The target is the ATP-cone domain of 2-phosphoglycerate kinase from Methanopyrus kandleri.

Target sequence: RRIRVKSRHYEMPFSRGVLARSLTAIGVEPHKAYEIALKIKEELQDEGIEEISTDELADIIRTKLEEIDETLAERYELWRRIKKREE

Starting nanobody: AVQLQASGGGFVQPGGSLRLSCAASKFTFSDAAMGWFRQAPGKEREFVSAISSDGDDTYYADSVKGRFTISRDNSKNTVYLQMNSLRAEDTATYYCARPFLPKSRLLGLERAYSVWGQGTQVTVSS

In silico complex, binder last:
């Protein structure tokens, strides 16, 4: 029932709030950020996915942001590179 | 914005061949499966074929097995559908699509797909 998000260094539950805050930090409007996070959670649940890597999740996020505004997708990629160095 | 562009359709006689192309933006294409659907006038859109992100797994509707071949060239962000031995019942608008989840296990289901190209018309008639 719960979705786990994994990287080389850690595993944590999927959180809509955490994902939405990451999106608002790069300029996504808050209502839209929560819509994107909900949609991702629902699709993963619909396909019975209980585990997803941080890289797989990032690819989904990047694709959704490109559909909205390519500049947002670019900002997300930069934010992600910075965050990976902090890990 | 247009993220998928299908092309290569046309008018062909029964028994003929066509090759469809679907060009995608880099973000839409890489690391994602891709599918082809078709819709004849007055009918519901139906699954034709799908291919995994690395190209290792291919899927076909029973009606096209042995006649159609899906392939991809990731360096060109393009998916192809080679259609041989065309029949009148293959007449339709053909759409390429990308699933919401790049590694979806439900590639035969229309509702798994969230990004749709404009269609390209294939007409098979003598």
């Amino acid at each position: 029932r719960r979705i786990r998000v994994k990287s080389r260094h850690y595993e944590m539950p999927f959180s809509r709030g955490v994902l939405a805050r990451s999106l608002t930090a790069i300029g996504v409007e808050p209502h839209k950020a929560y819509e994107i996070a909900l949609k991702i959670k629902e699709e993963l649940q619909d396909e019975g996915i209980e585990e997803i890597s941080t890289d797989e999740l990032a690819d989904i996020i990047r694709t959704k942001l490109e559909e909205i505004d390519e500049t947002l997708a670019e900002r997300y990629e930069l934010w992600r590179r910075i965050k990976k160095r902090e890990e | 914005a247009v993220q998928l562009q299908a092309s290569g359709g046309g008018f062909v006689q029964p028994g003929g061949s066509l090759r469809l192309s679907c060009a995608a933006s880099k973000f839409t294409f890489s690391d994602a499966a891709m599918g082809w659907f078709r819709q004849a006038p007055g009918k519901e859109r139906e699954f034709v074929s799908a291919i995994s992100s690395d190209g290792d797994d291919t899927y076909y509707a029973d009606s096209v097995k042995g006649r159609f071949t899906i392939s991809r060239d990731n360096s060109k962000n393009t998916v192809y559908l080679q259609m041989n031995s065309l029949r009148a019942e293959d007449t339709a608008t053909y759409y390429c699509a990308r699933p919401f989840l790049p590694k979806s296990r439900l590639l035969g289901l229309e509702r798994a797909y969230s990004v749709w190209g404009q269609g390209t018309q294939v007409t098979v008639s003598s």

All structures and outcomes here are computational predictions, and none has been tested by experiment.

The first variant adds Thr28Tyr in CDR1 and Phe100Tyr in CDR3 (numbered sequentially) to the starting nanobody, and is predicted to destabilize the complex. In the template, meaning the best design so far, the Thr28 backbone hydrogen-bonds to target Glu66, while Phe100 rests against target Lys39, Ile40, Glu43, Ile60 and Lys64. The variant cannot be placed reliably on the target, and neither mutation can be singled out.

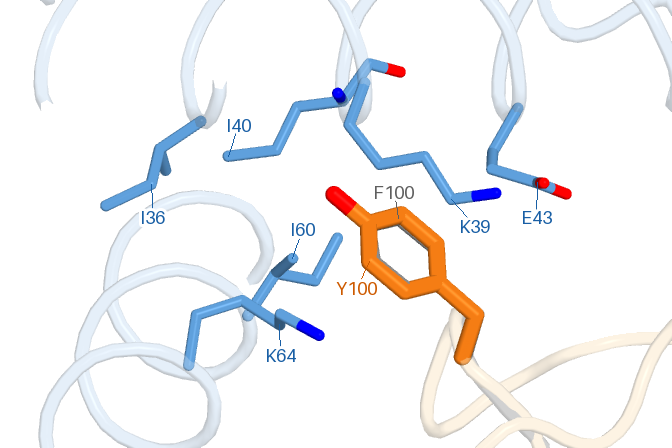
Phe100Tyr laid onto the template's pose near target Ile40, Glu43 and Ile60, with the old side chain gray, the new one orange and target residues blue. The close-ups each come from a single predicted structure, whose polar contacts are dashed; the text counts only contacts that most of the models share.

Phe100Tyr alone is also predicted to destabilize the complex. Its pose is uncertain, but the only chemical difference is a hydroxyl, which may be costly to bury beside target Ile40 and Ile60.

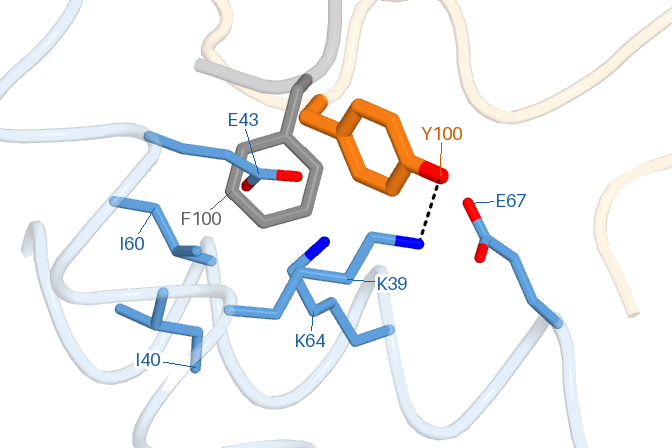
Phe100Tyr with target Lys39, Ile40, Glu43, Ile60, Lys64 and Glu67.

Pairing Lys103Gly with Leu109Ser in CDR3 gives a complex predicted to be less stable. Lys103 only grazes target Glu56 and Leu109 has no lasting partner, so contacts do not explain the result. The variant has no dependable pose; these smaller residues may loosen the loop.

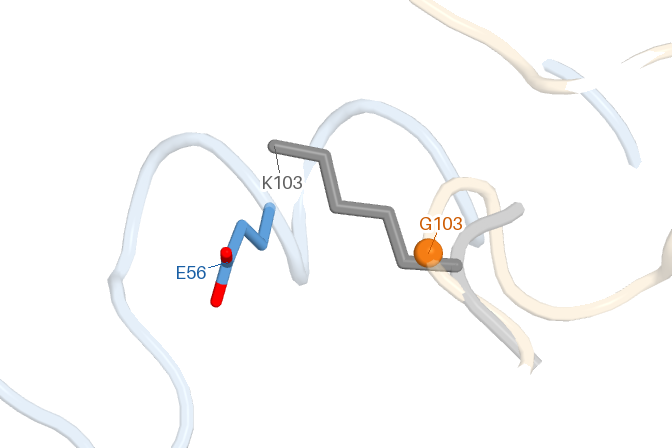
Lys103Gly with target Glu56.

Leu101Asn, also in CDR3, is expected to destabilize the complex. The leucine nestles among target Glu43, Leu44, Glu47 and Ile60. Although the asparagine's placement is uncertain, a polar amide is probably a poor partner for the two hydrophobic members of that group.

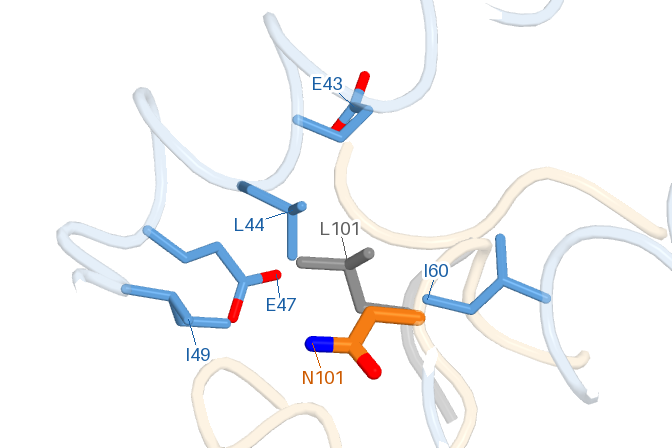
Leu101Asn laid onto the template's pose near target Glu43, Leu44, Glu47 and Ile60.

With Phe27Met in CDR1, predicted stability is about the same, and the template is kept. Phe27 lies against target Arg62 and Glu66. Methionine might offer similar nonpolar contact, though the variant's pose is too uncertain to confirm this.

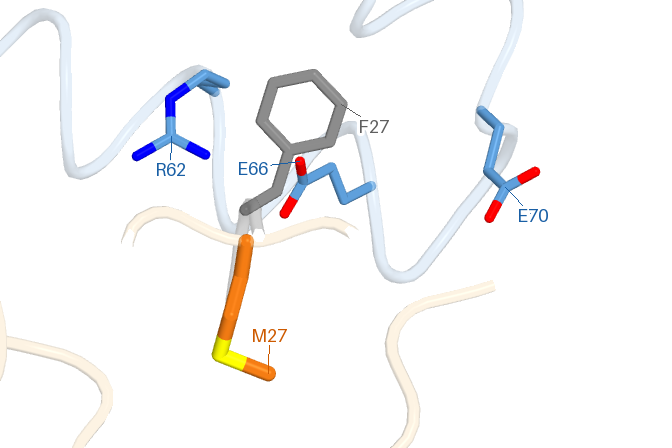
Phe27Met with target Arg62, Glu66 and Glu70.

The CDR3 mutations Phe100Met and Val115Phe together are predicted to destabilize the complex. One replaces the ring beside target Ile40 and Ile60 with a flexible chain, and the other enlarges a side chain touching target Glu67. No reliable pose emerges, and their effects cannot be separated here.

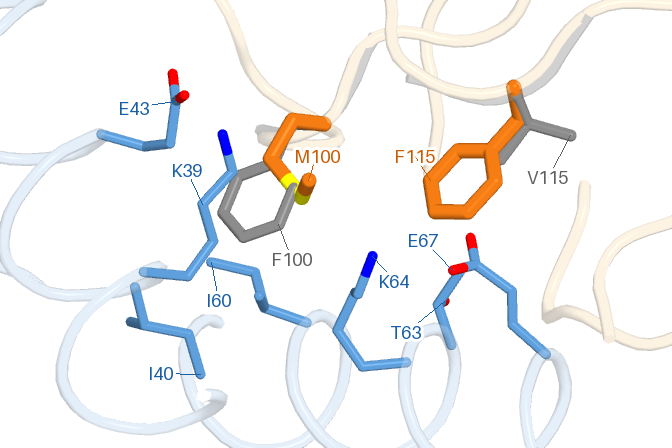
Phe100Met and Val115Phe laid onto the template's pose near target Ile40, Ile60, Thr63 and Glu67.

For Asp31His in CDR1 combined with Phe100Trp, the prediction is again destabilization. Asp31 has no persistent target contact, whereas tryptophan brings a larger ring to the site Phe100 occupies. Crowding is possible, but two mutations and an unresolved pose leave the cause open.

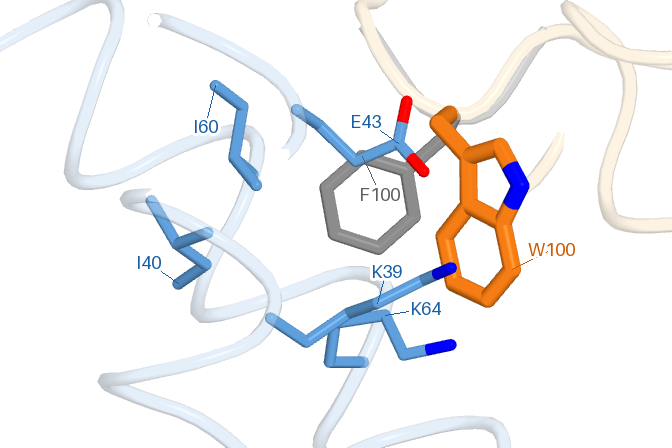
Phe100Trp laid onto the template's pose near target Lys39, Ile40, Glu43, Ile60 and Lys64.

On its own, Val115Phe is predicted to destabilize the complex. Valine sits against target Glu67, where there may be too little room for a phenyl ring, although the variant's placement is unclear. This mutation could therefore account for the earlier result with Phe100Met.

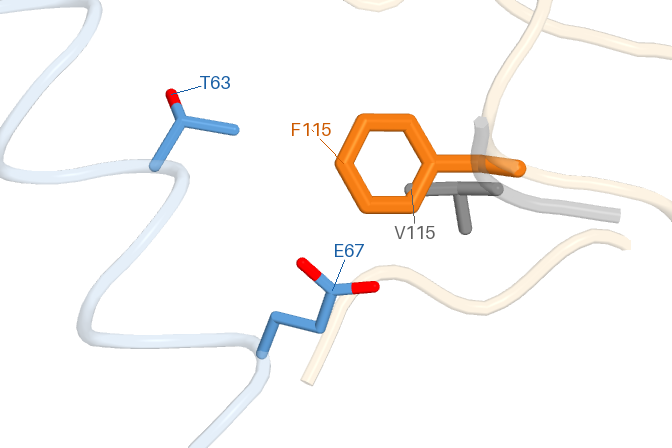
Val115Phe with target Thr63 and Glu67.

Phe100Arg with Leu106Lys, both in CDR3, is predicted to stabilize the complex, and this variant becomes the template. Arg100 gives up most of the ring's contacts but still touches target Glu43 and forms a salt bridge with target Asp46. Lys106 lies against target Glu47, as leucine did. Binder Arg111 also gains a salt bridge to Asp46, while the Thr28 backbone loses its bond to target Glu66. Positive charge plausibly suits this acidic patch, though this variant cannot apportion the credit.

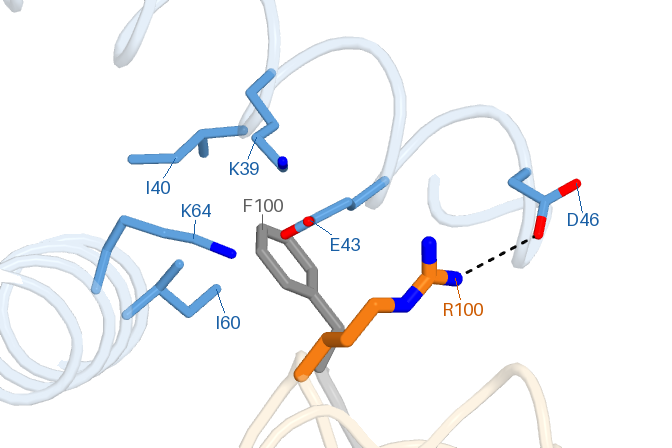
Phe100Arg with target Lys39, Ile40, Glu43, Asp46, Ile60 and Lys64.

Adding Thr28Ser and Asp31Arg in CDR1 is predicted to stabilize the complex further, so both are carried forward. In the preceding template, Thr28 touches and hydrogen-bonds to target Arg62; serine has no steady partner. Asp31 pairs with that same arginine but sits near the like charge of target Asp59. Arg31 contacts both residues and bridges to target Glu77, despite probable repulsion from Arg62. The charge reversal may be favorable overall, but it is not tested alone.

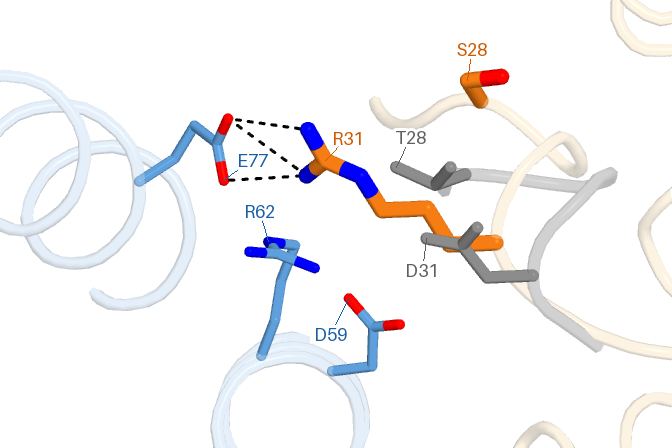
Asp31Arg and Thr28Ser with target Asp59, Arg62 and Glu77.

A variant carrying Lys26Gly and Arg31Ile in CDR1 is predicted to form a less stable complex. Position 26 trades contact with target Glu70 for a backbone hydrogen bond to target Arg62. Ile31 touches target Glu56 and Asp59 but cannot keep the salt bridge to Glu77. The pose also shifts: binder Val2, Phe27 and Arg98 lose contacts with target Glu66, and Arg98 approaches the like charge of target Arg62. New salt bridges from Arg98 and Arg100 to target Asp59 and Glu43, respectively, apparently do not compensate.

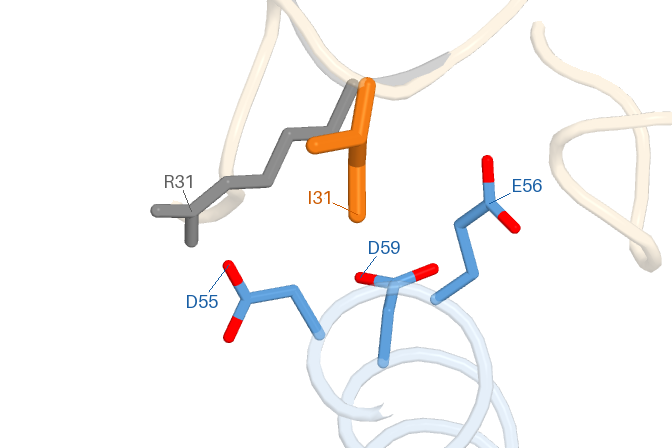
Arg31Ile near target Asp55, Glu56 and Asp59, with the template laid onto the new pose.

Lys106Leu, which restores the starting residue, is predicted to stabilize the complex greatly and enters the template. Both side chains lie against target Glu47, and leucine gives up the lysine's hydrogen bond to the target Asp46 backbone. Elsewhere, binder Val2 gains contact with target Glu67, while Arg31 loses its packing against target Arg62 and its bridge to Glu77. These contacts do not explain so large a gain. The result does suggest that Phe100Arg drove the earlier improvement in spite of Leu106Lys.

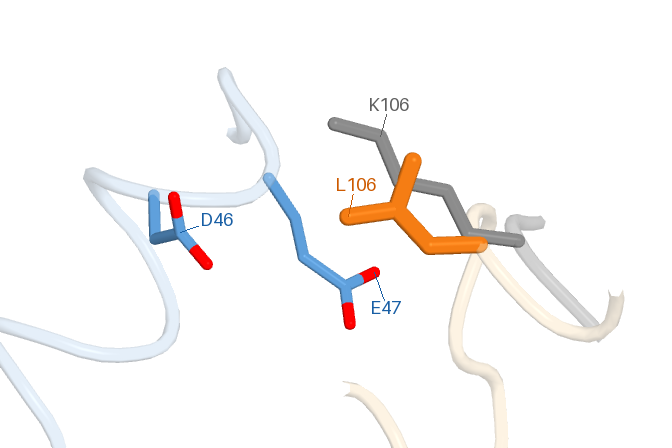
Lys106Leu with target Asp46 and Glu47.

Combining Arg100Phe and Arg105Lys in CDR3 brings a large predicted destabilization. Phenylalanine returns to target Lys39 and Ile40, but the arginine's salt bridges to target Asp46 and Glu47 disappear, as does its backbone hydrogen bond to Lys64. Lys105 keeps a backbone bond to target Glu47 but loses contact with Ile49, and binder Arg98 switches from target Glu66 to Glu67. The lost charge pairing at position 100 is a likely cause, though Arg105Lys may contribute.

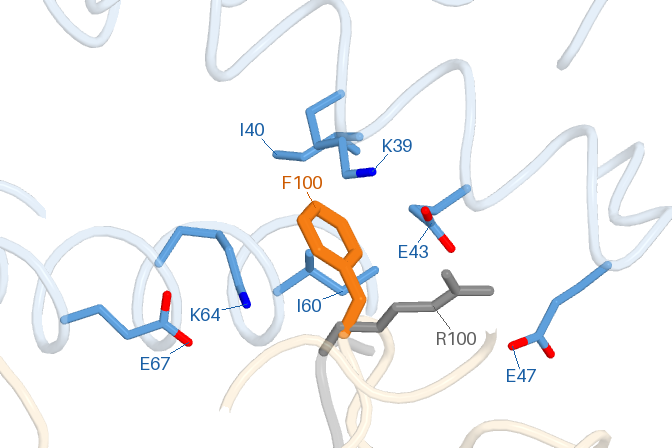
Arg100Phe with target Lys39, Ile40, Glu43, Glu47 and Lys64.

Leu101Trp is predicted to destabilize the complex severely. Tryptophan keeps target Glu47 and Ile60 and reaches Ile49, but loses Glu43 and Leu44. Its neighbors suffer too: Arg100 loses its backbone bond to target Lys64, and Pro102 leaves target Ile60. Taken with Leu101Asn, this suggests a site that needs both nonpolar character and moderate size.

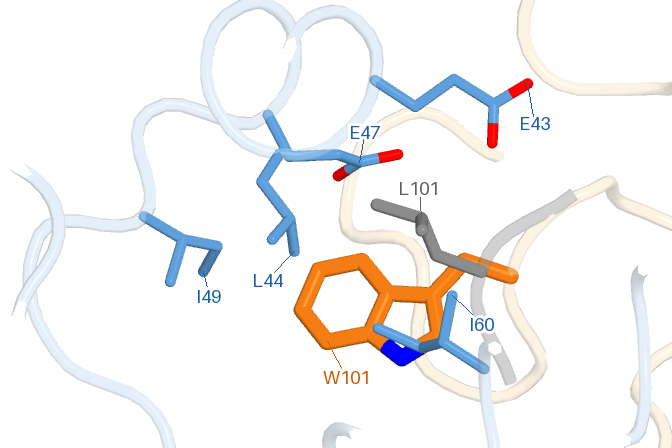
Leu101Trp with target Glu43, Leu44, Glu47, Ile49 and Ile60.

Predicted stability falls when Arg31Trp in CDR1 is joined by Pro99Leu in CDR3. Trp31 leans on target Arg62, removing a like-charge pairing but also the salt bridge to target Asp59. Pro99 only brushes target Thr63, and leucine finds no lasting contact, while binder Pro102 parts from Thr63. Losing either the salt bridge or proline's restraint on the loop could be responsible.

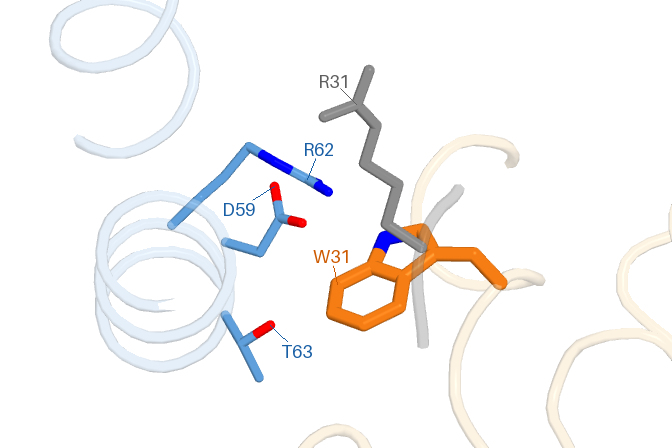
Arg31Trp with target Asp59, Arg62 and Thr63.

Lys26Asn in CDR1 is predicted to destabilize the complex. Asparagine makes fuller contact with target Glu70 than lysine does, and binder Arg98 gains a salt bridge to target Glu67. However, binder Val2 loses its backbone bond to target Glu66 and its contact with Glu67, and Arg100 loses its bridge to target Asp46. Even with little direct contact, lysine may help through attraction to this acidic surface.

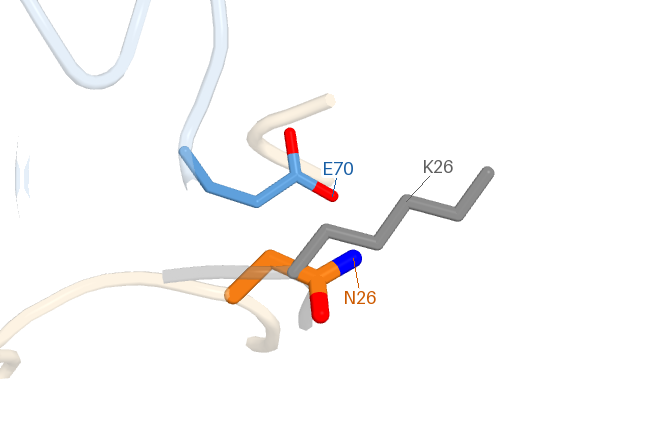
Lys26Asn with target Glu70.

The best design overall carries Thr28Ser, Asp31Arg and Phe100Arg. Its interface is modelled with confidence, and its complex is predicted to be far more stable than that of the starting nanobody.

Final sequence: AVQLQASGGGFVQPGGSLRLSCAASKFSFSRAAMGWFRQAPGKEREFVSAISSDGDDTYYADSVKGRFTISRDNSKNTVYLQMNSLRAEDTATYYCARPRLPKSRLLGLERAYSVWGQGTQVTVSS

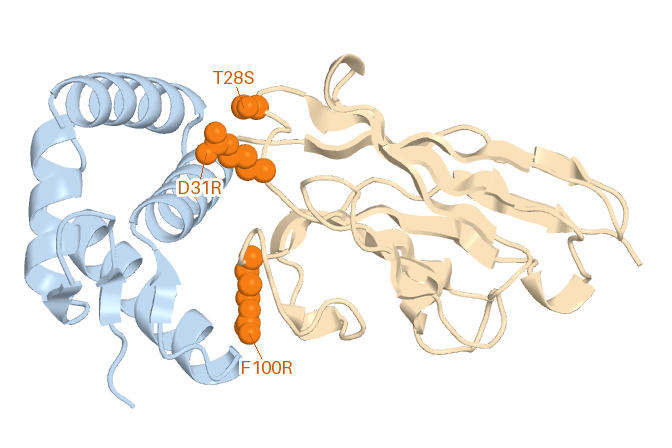
The whole final complex, with the target pale blue, the binder pale orange and side chains that differ from the start as orange spheres.

Against this acidic, largely helical surface, the predictions favor well-placed positive charges around a compact hydrophobic contact. CDR3 carries most of the interface. Arg100 pairs with target Asp46 and Glu47, Arg111 with Asp46, and Arg98 with Glu66. Leu101 and Pro102 provide nonpolar contact around target Ile60, while Ser104, the Arg105 backbone and Leu106 gather around target Glu47. Outside CDR3, Arg31 pairs with target Asp59, and Val2 and Phe27 lie against target Glu66, with methionine apparently tolerated at binder position 27.

The predictions do not favor charge everywhere: at binder position 106, leucine does far better than lysine, even beside a glutamate. They also favor keeping Lys26, and they argue against aromatic residues at 100, a polar or oversized replacement for Leu101, and a bulky ring in place of Val115.